# Reading a minibinder interface on a DUF2513 domain, one variant at a time

The feature I'd look at first on this target is a phenylalanine sitting on a loop, a greasy aromatic ring with charged and polar neighbors on nearly every side. A binder here has to cover that ring and still satisfy the charges around it.

The target is a DUF2513 domain-containing protein from an unclassified Exiguobacterium, and the binder is a 76-residue helical minibinder. Every pose and every ranking below is computed, not measured at the bench, so whether any of these designs really binds is unknown.

Target sequence: MRLNHDCVRDALLTLEEINTPFAPTRNFEIQEAPRMTPYSEEEILYTIQTLNSANFIDAKVLRFSGSGYDLIIDSITWDGHQFLDTIRDESVWSETKKRTSRFTSVGLQLISQVASGILVELIKGKI

Starting binder sequence: MSKEEKIKKKFEKFKSRVASHIEFTKYMLNRLRKKYYDPGNKEMFKIAKKILLIAFVLSLIKEFIKFLKAVIKILQ

This is the structural model for those sequences.
């Protein structure tokens, strides 16, 4: 399954809003969040697994008998917060996608690098 | 799709979420046992266990209410 970068950003924004240090975020909480409405259950699960593999979140998939599962999302990591802060601004995000759209596959590291460059450009222009 | 079929699909989703809450509660209970293994933490473990079990009951009530709301909407 191809990673949906909008789902990545929306998942991190959702986790920032709902995750706490006292209890993990569950599958139903992320799946039912208003910001996550445009994405399928499978797309959200894949996004969470990818964010965990990239060490942007600390999460676990609980599997039980049959096809049942749950998510245990304990936190956004330091790296995850840094990544989110880089892509948070709508102007930065829109431009990042525009500049990377000509490539067939773009990893989150490249997205972060491009977004960081755009953010620096905007800060210099605003100052 | 008939109203009966829509209700049956909602009930299957309800059952799946109940199963998820059961497995989550079992997982978290095991995490609590590991965290509070030290005898000096026995009272903290009892409190945390009670909170976890209360949260589990509340989760089941919320799931049932969601199911009832969905059924009422289908019947309208």
């Amino acid at each position: 399954m191809r990673l949906n970068h909008d789902c990545v950003r929306d998942a991190l924004l959702t986790l920032e809003e709902i995750n706490t240090p006292f209890a993990p975020t569950r599958n139903f909480e992320i799946q039912e969040a208003p910001r996550m409405t445009p994405y399928s259950e499978e797309e959200i699960l894949y996004t969470i697994q990818t964010l965990n593999s990239a060490n942007f979140i600390d999460a676990k998939v609980l599997r039980f008998s049959g096809s049942g599962y749950d998510l245990i999302i304990d936190s956004i990591t330091w790296d995850g917060h840094q990544f989110l802060d880089t892509i948070r601004d709508e102007s930065v995000w829109s431009e990042t996608k525009k500049r990377t759209s000509r490539f067939t596959s773009v990893g989150l590291q490249l997205i972060s690098q491009v977004a960081s460059g755009i953010l620096v450009e905007l800060i210099k222009g605003k100052i | 799709m008939s109203k009966e079929e829509k209700i049956k699909k909602k009930f299957e989703k309800f059952k799946s979420r109940v199963a998820s809450h059961i497995e989550f509660t079992k997982y978290m209970l095991n995490r609590l046992r590991k965290k509070y293994y030290d005898p000096g933490n026995k009272e903290m473990f009892k409190i945390a266990k009670k909170i976890l079990l209360i949260a589990f009951v509340l989760s089941l009530i919320k799931e049932f209410i969601k199911f009832l709301k969905a059924v009422i909407k289908i019947l309208q």

The loop phenylalanine is the target's F64. Around it lie the target's strand residues K60, L62, R63, Y69, D70, I72 and D74, the loop residues P24 and R26, and the helix residues F28, E32 and E41. In the starting model, the binder's first helix does most of the work. Its S20 and E23 sit against F64, F24 and Y27 cover I72, H21 hydrogen-bonds to R26, and R17 and R31 form salt bridges with E32 and D74. From the second helix, K66 also pairs with E32.

## 1. Positions 19, 27 and 29

The first variant carries A to I at position 19, Y to E at position 27 and L to D at position 29, all on the binder's first helix. In the parent, A19 only grazes the target's F64, Y27 lies against K60, L62 and I72, and L29 has no steady contact.

The triple variant's engagement with the target likely remains steady, so the starting design stays the parent. I19 now sits against F64, while E27 forms a salt bridge with K60 and keeps L62 and I72. D29 still touches nothing steadily. The new charge pairing may offset the loss of the tyrosine ring.

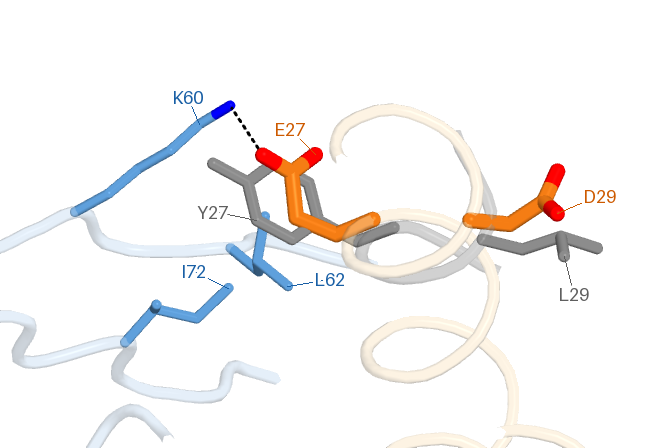
Close-up of Y27E and L29D near the target's K60, L62 and I72, with the old side chains in gray, the new ones in orange and the target's residues in blue. Only one of the repeated predictions is pictured each time, with dashes for its possible hydrogen bonds; the text goes by what most predictions agree on, which may be fewer bonds.

## 2. Positions 17, 21 and 23

Here the substitutions are R to F at position 17, H to F at position 21 and E to D at position 23. The parent's R17 pairs with the target's E32, H21 hydrogen-bonds to R26 and rests on F28, and E23 lies against F64.

All told, this variant is predicted to bind the target much more weakly, and the parent is unchanged. The model doesn't settle on a dependable docked arrangement, so there are no new contacts to interpret. One plausible contributor is R17F, since phenylalanine cannot pair with the acidic E32, but the three changes are not separated.

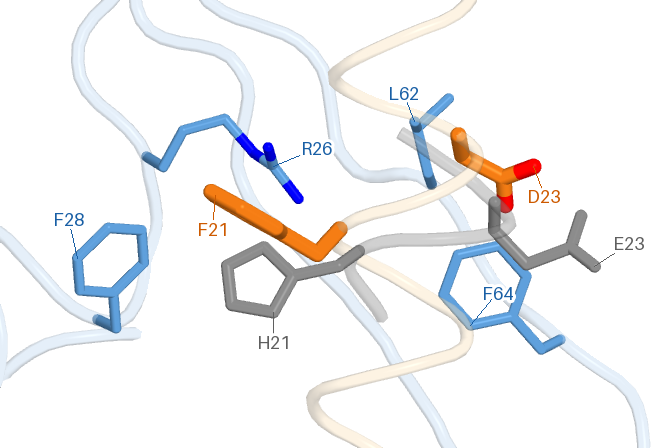
Close-up of H21F and E23D near the target's R26, F28, L62 and F64.

## 3. Positions 19, 21 and 27

This variant combines A to P at position 19, H to M at position 21 and Y to F at position 27. The old residues are familiar: A19 at the edge of the target's F64, H21 on R26 and F28, and Y27 over K60, L62 and I72.

Put simply, the trio makes this binder stick to the target far less tightly, as predicted, and the starting design remains the parent. Again the modelled placement is too uncertain to read contacts from. Proline is a poor fit inside a helix, so A19P is a reasonable suspect, though not an isolated one.

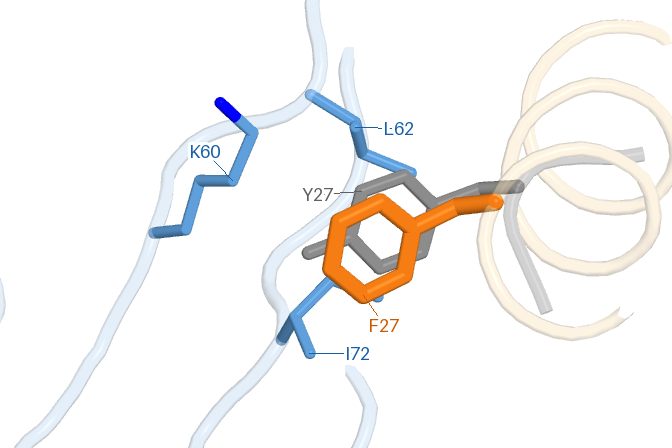
Close-up of Y27F near the target's K60, L62 and I72, with the variant laid onto the earlier design's pose.

## 4. Positions 16, 21 and 27

Next come S to R at position 16, H to T at position 21 and Y to E at position 27. In the parent, S16 has no steady contact, H21 reaches the target's R26 and F28, and Y27 covers K60, L62 and I72.

Binding to the target is what is examined for this variant, and the predicted result is a large gain over the running best. All three substitutions carry forward, making this the new parent. R16 forms a salt bridge with the target's E41, and the binder's K13 now does the same. T21 keeps the hydrogen bond to R26 without touching F28, and E27 stays on K60 and L62. Placing two basic residues near an acidic one probably helps, but the trio is not dissected.

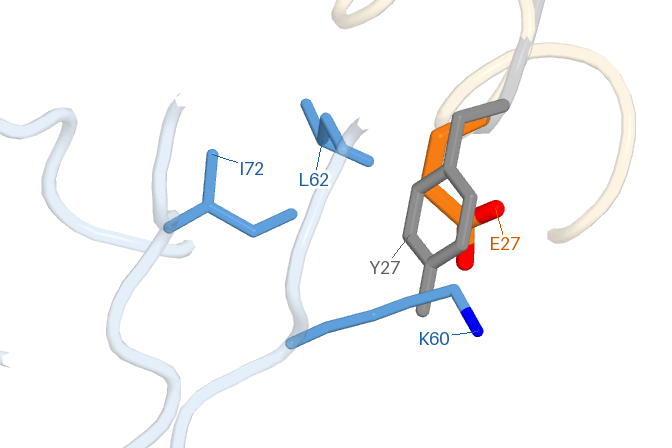
Close-up of Y27E near the target's K60, L62 and I72.

## 5. Positions 21, 23 and 27

On the new parent, this variant makes T to E at position 21, E to Y at position 23 and E to Y at position 27. T21 hydrogen-bonds to the target's R26, E23 lies against L62 and F64, and E27 against K60 and L62.

The way I see it, this combination is a heavy predicted loss for binding, and the parent holds. E21 does gain a salt bridge with R26, and Y27 recovers I72, but Y23 loses L62. The pose shifts, K13 lets go of E41, and R17 gives up E32 to sit near the like-charged R26. Those lost charge pairs likely matter, whichever substitution causes them.

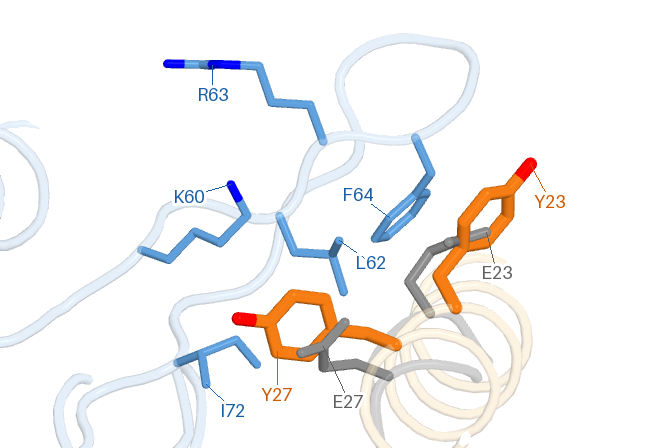
Close-up of E23Y and E27Y near the target's K60, L62, R63, F64 and I72.

## 6. Positions 19, 23 and 31

The substitutions are A to V at position 19, E to Q at position 23 and R to K at position 31. A19 now sits against the target's F64, E23 covers L62 and F64, and R31 holds a salt bridge with D74.

When introduced into this binder, the three together are predicted to impair binding to the target severely, so nothing carries forward. No trustworthy pose emerges, which leaves the cause open. R31K keeps the positive charge, so charge loss at position 31 cannot be the explanation.

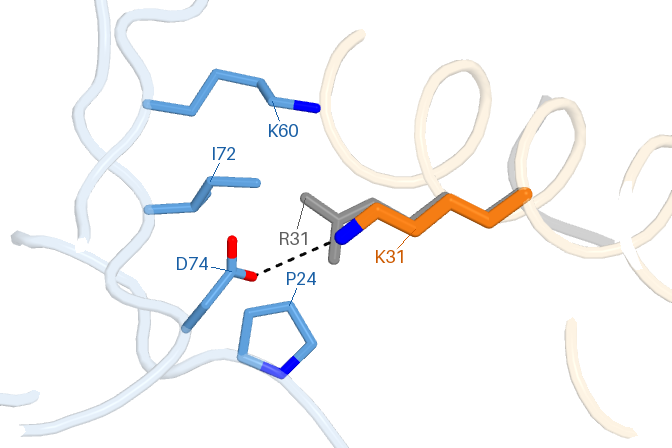
Close-up of R31K near the target's P24, K60, I72 and D74.

## 7. Positions 16, 20 and 23

This one pairs R to K at position 16 with S to E at position 20 and E to Q at position 23. R16 bridges to the target's E41, S20 hydrogen-bonds to R26 and D70 while resting on F64, and E23 spans L62 and F64.

This variant's engagement with the target likely fades, and by a wide margin; the parent stays put. K16 keeps the salt bridge with E41, but E20 loses both hydrogen bonds and Q23 loses L62. Elsewhere, K13 loses E41 and K66 loses E32, though E27 picks up K60. A likely problem is E20, whose negative charge sits close to that of D70.

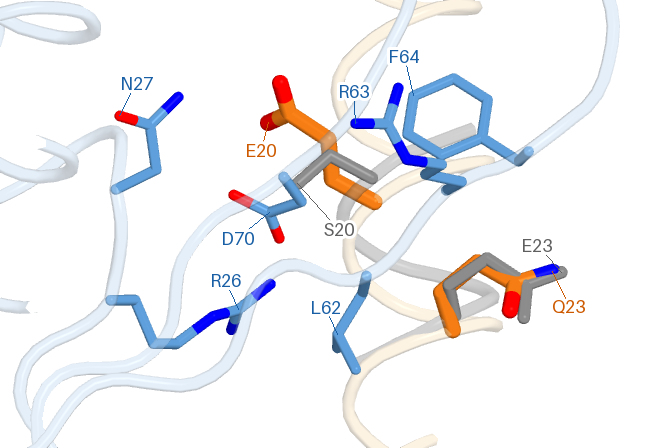
Close-up of S20E and E23Q near the target's R26, N27, L62, R63, F64 and D70.

## 8. Positions 23, 27 and 63

Here E becomes D at positions 23 and 27, and E becomes T at position 63 on the second helix. E23 covers the target's L62 and F64, E27 covers K60 and L62, and E63 just brushes F28.

All told, the variant is predicted to bind the target far more weakly, and the parent is kept. Yet D23 retains both neighbors, and D27 even adds a salt bridge with K60. T63 loses its faint contact, and K13 swaps E41 for E32. These contacts don't account for so large a drop.

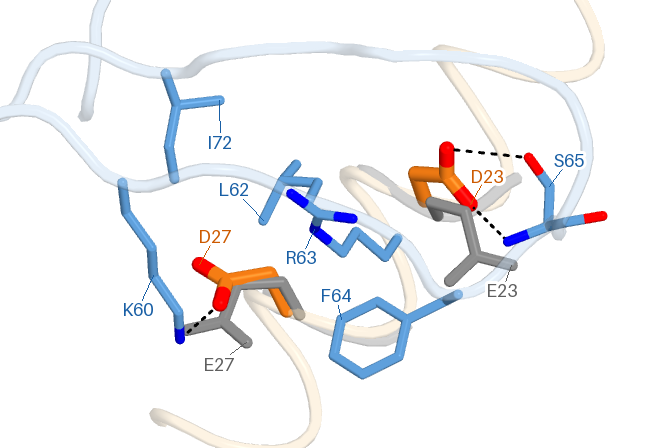
Close-up of E23D and E27D near the target's K60, L62, R63, F64, S65 and I72.

## 9. Positions 19, 31 and 63

Now the changes are A to Q at position 19, R to W at position 31 and E to L at position 63. A19 rests on the target's F64, R31 pairs with D74, and E63 lightly touches F28.

Put simply, this set is expected to make the binder stick to the target much less tightly, so the parent carries on. Q19 stays on F64, but W31 and L63 have no steady contact. R17 gains a hydrogen bond to the target's Q31, and E27 a salt bridge with K60. The likeliest cost is at position 31, where uncharged tryptophan cannot replace the pairing with D74.

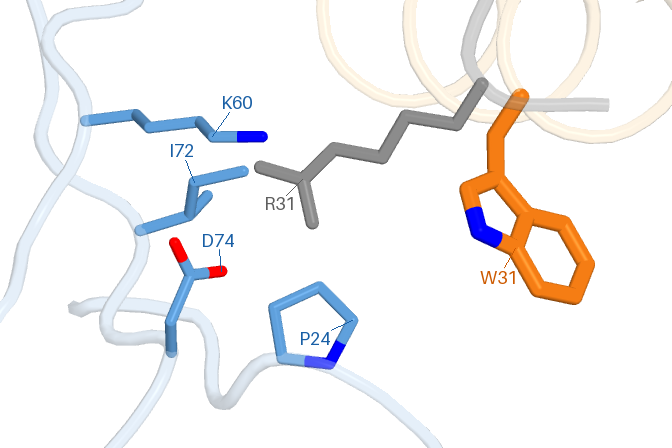
Close-up of R31W near the target's P24, K60, I72 and D74.

## 10. Positions 27, 63 and 66

This variant has E to S at position 27, E to F at position 63 and K to R at position 66. E27 lies on the target's K60 and L62, E63 is at the fringe of F28, and K66 bridges to E32.

Binding to the target is examined again, and the predicted result is a large loss relative to the running best, which stays in place. F63 settles on F28 and R66 keeps the E32 salt bridge, but the pose shifts, S27 moves to P24, and S20 drops its hydrogen bond to D70. The short serine may cover the K60 and L62 patch less well than glutamate.

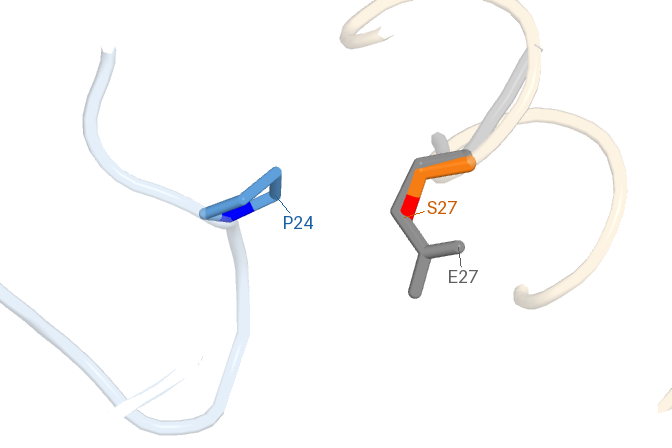
Close-up of E27S near the target's P24, with the old binder laid onto the new pose.

## 11. Positions 13, 16 and 27

The trio is K to L at position 13, R to F at position 16 and E to N at position 27. K13 and R16 both bridge to the target's E41, and E27 covers K60 and L62.

The way I see it, this is a large loss for predicted binding, and the parent is retained. The binder adopts a different pose. F16 finds L62, R63, F64 and Y69, and N27 touches P24 and hydrogen-bonds to D74, but L13 has no steady contact. The two substitutions at 13 and 16 remove both positive partners of E41, a likely part of the problem.

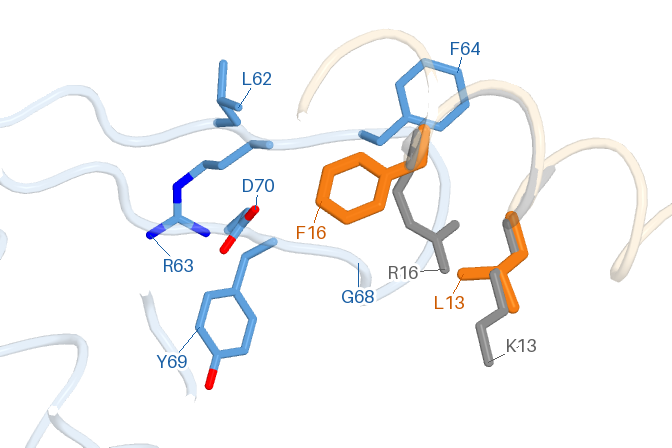
Close-up of K13L and R16F near the target's L62, R63, F64, G68, Y69 and D70, with the old binder laid onto the new pose.

## 12. Positions 16, 21 and 69

This variant brings R to Y at position 16, T to E at position 21 and K to I at position 69 on the second helix. R16 pairs with the target's E41, T21 hydrogen-bonds to R26, and K69 touches nothing steadily.

When introduced into this binder, the three together are predicted to improve binding to the target, a clear step. All are carried into the new parent. Y16 lies against F64, Y69 and D70, with hydrogen bonds to D70 and to the backbone of Y69. E21 forms a salt bridge with R26, while R17 loses E32 and ends up near R26. Y16 probably suits this patch by being both aromatic and polar; I69 still has no steady contact, so its share is unclear.

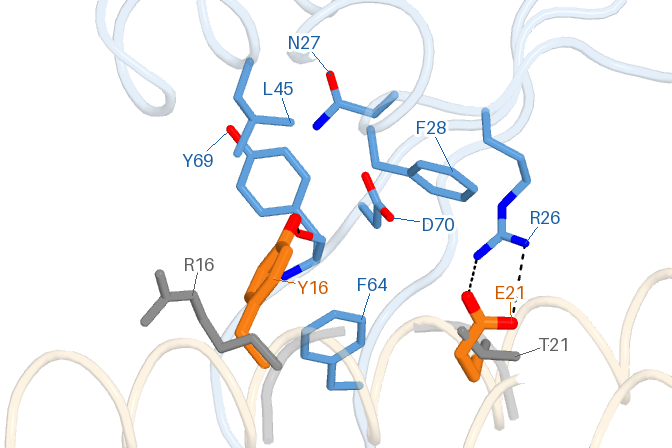
Close-up of R16Y and T21E near the target's R26, N27, F28, L45, F64, Y69 and D70.

## 13. Positions 23, 27 and 31

Against the updated parent come E to D at position 23, E to M at position 27 and R to W at position 31. E23 now spans the target's L62, R63 and F64, E27 covers K60 and L62, and R31 pairs with D74.

The variant's engagement with the target likely fades sharply, and the parent doesn't change. No reliable pose is available to compare. Losing charge at both 27 and 31, near K60 and D74, is a plausible factor.

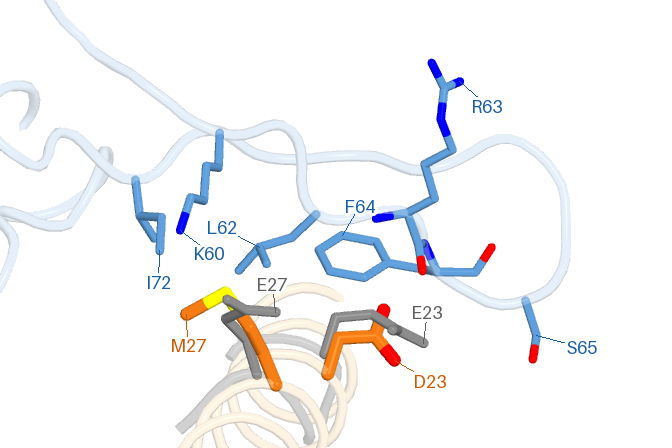
Close-up of E23D and E27M near the target's K60, L62, R63, F64, S65 and I72.

## 14. Positions 16, 17 and 66

The changes are Y to F at position 16, R to F at position 17 and K to Y at position 66. Y16 has its hydrogen bonds to the target's D70 and the Y69 backbone, R17 rests on F28 near R26, and K66 bridges to E32.

All told, this variant is predicted to bind the target much more weakly, leaving the parent as it was. F16 keeps F64 and meets G68 but has no hydrogen bonds, and F17 and Y66 lack steady contacts. K13 also loses E41. Phenylalanine lacks tyrosine's hydroxyl, which likely explains the missing hydrogen bonds at position 16.

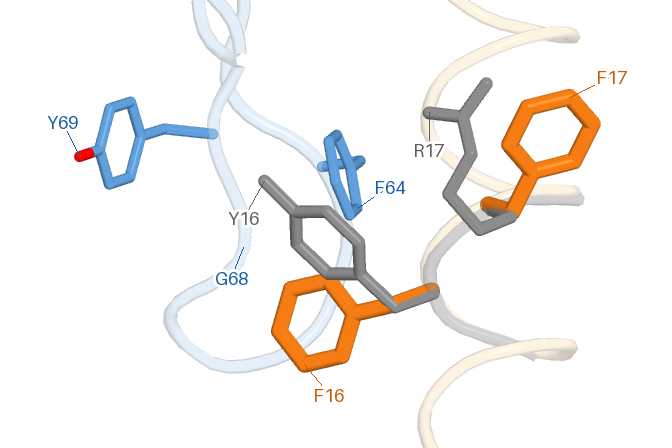
Close-up of Y16F and R17F near the target's F64, G68 and Y69, with the old binder laid onto the new pose.

## 15. Positions 13, 17 and 24

Here we have K to N at position 13, R to E at position 17 and F to Y at position 24. K13 bridges to the target's E41, R17 sits on F28 beside R26, and F24 covers R26 and I72.

Put simply, the trio is predicted to make this binder stick to the target far less tightly, so the parent survives. Y24 keeps its neighbors and adds P24, but N13 and E17 have no steady contact. Y16 loses D70, and S20 loses its hydrogen bond to R26. Neutral N13 cannot form the salt bridge with E41, one likely cost.

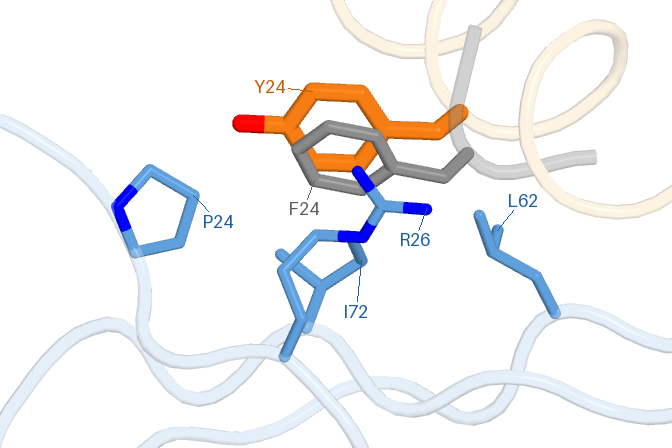
Close-up of F24Y near the target's P24, R26, L62 and I72.

## 16. Positions 16, 20 and 28

This variant makes Y to R at position 16, S to I at position 20 and M to F at position 28. Y16 and S20 both touch the target's F64 and D70, with S20 also hydrogen-bonding to R26, and M28 sits on P24.

Binding is examined once more, and the predicted result is a clear loss relative to the running best, so these changes are dropped. The pose shifts. R16 stays on F64 and hydrogen-bonds to the backbone of S65, I20 reaches R26, L62, D70 and I72, and F28 covers F22, A23 and P24. Still, K13 loses E41. Isoleucine's nonpolar side chain cannot replace serine's hydrogen bonds, a likely weakness.

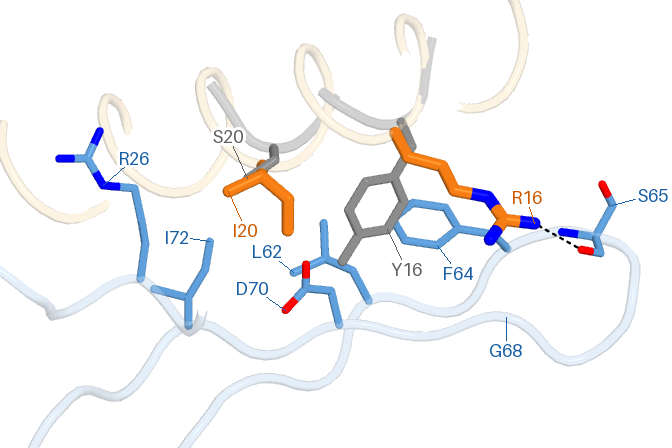
Close-up of Y16R and S20I near the target's R26, L62, F64, S65, G68, D70 and I72, with the old binder laid onto the new pose.

## The best design and what this target wants

The overall best is the variant from section 12. Relative to the start it carries S16Y, H21E, Y27E and K69I, and it is predicted to be far better than the starting design.

Final binder sequence: MSKEEKIKKKFEKFKYRVASEIEFTKEMLNRLRKKYYDPGNKEMFKIAKKILLIAFVLSLIKEFIKFLIAVIKILQ

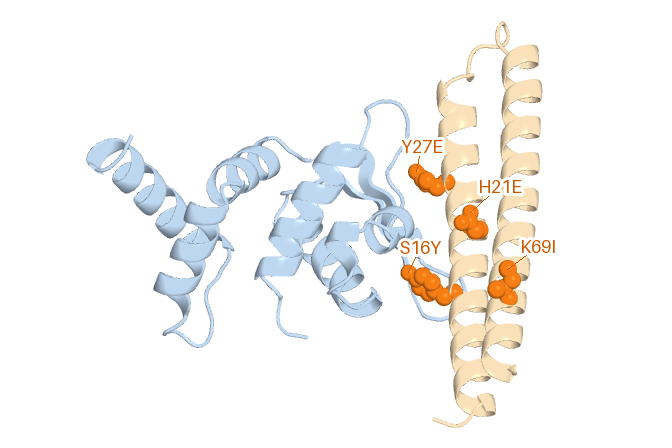
The whole final complex, with the target in pale blue, the binder in pale orange and the side chains that differ from the start as orange spheres.

The predictions favor a first helix that covers the target's F64 while matching the charges around it. Position 16 looks best as tyrosine, aromatic and able to hydrogen-bond near Y69 and D70; phenylalanine and arginine there both appear in weaker variants of the final parent. Position 20 favors small, polar serine, with glutamate and isoleucine both in losing sets. Position 21 faces R26 and accepts threonine or glutamate, though glutamate alone doesn't rescue a poor combination.

Keep positive charge at 13 for E41, at 31 for D74 and at 66 for E32. Charge may not be enough, since lysine at 31 and arginine at 66 also sit in losing trios. Glutamate is the safest choice at 23 and 27, beside L62 and K60: aspartate, glutamine and tyrosine at 23 all accompany losses, as do several replacements at 27 once glutamate is in place. Position 19 sits against F64 and is best left as alanine; isoleucine was neutral once, while proline, valine and glutamine came with losses.

What to avoid, then, is trading charged residues for greasy ones at 13, 17 or 31, or adding negative charge beside D70. R17 is a puzzle, because it sits near like-charged R26, yet both replacements tried there came with losses. Since substitutions arrived in threes, treat each of these as a lean, not a rule.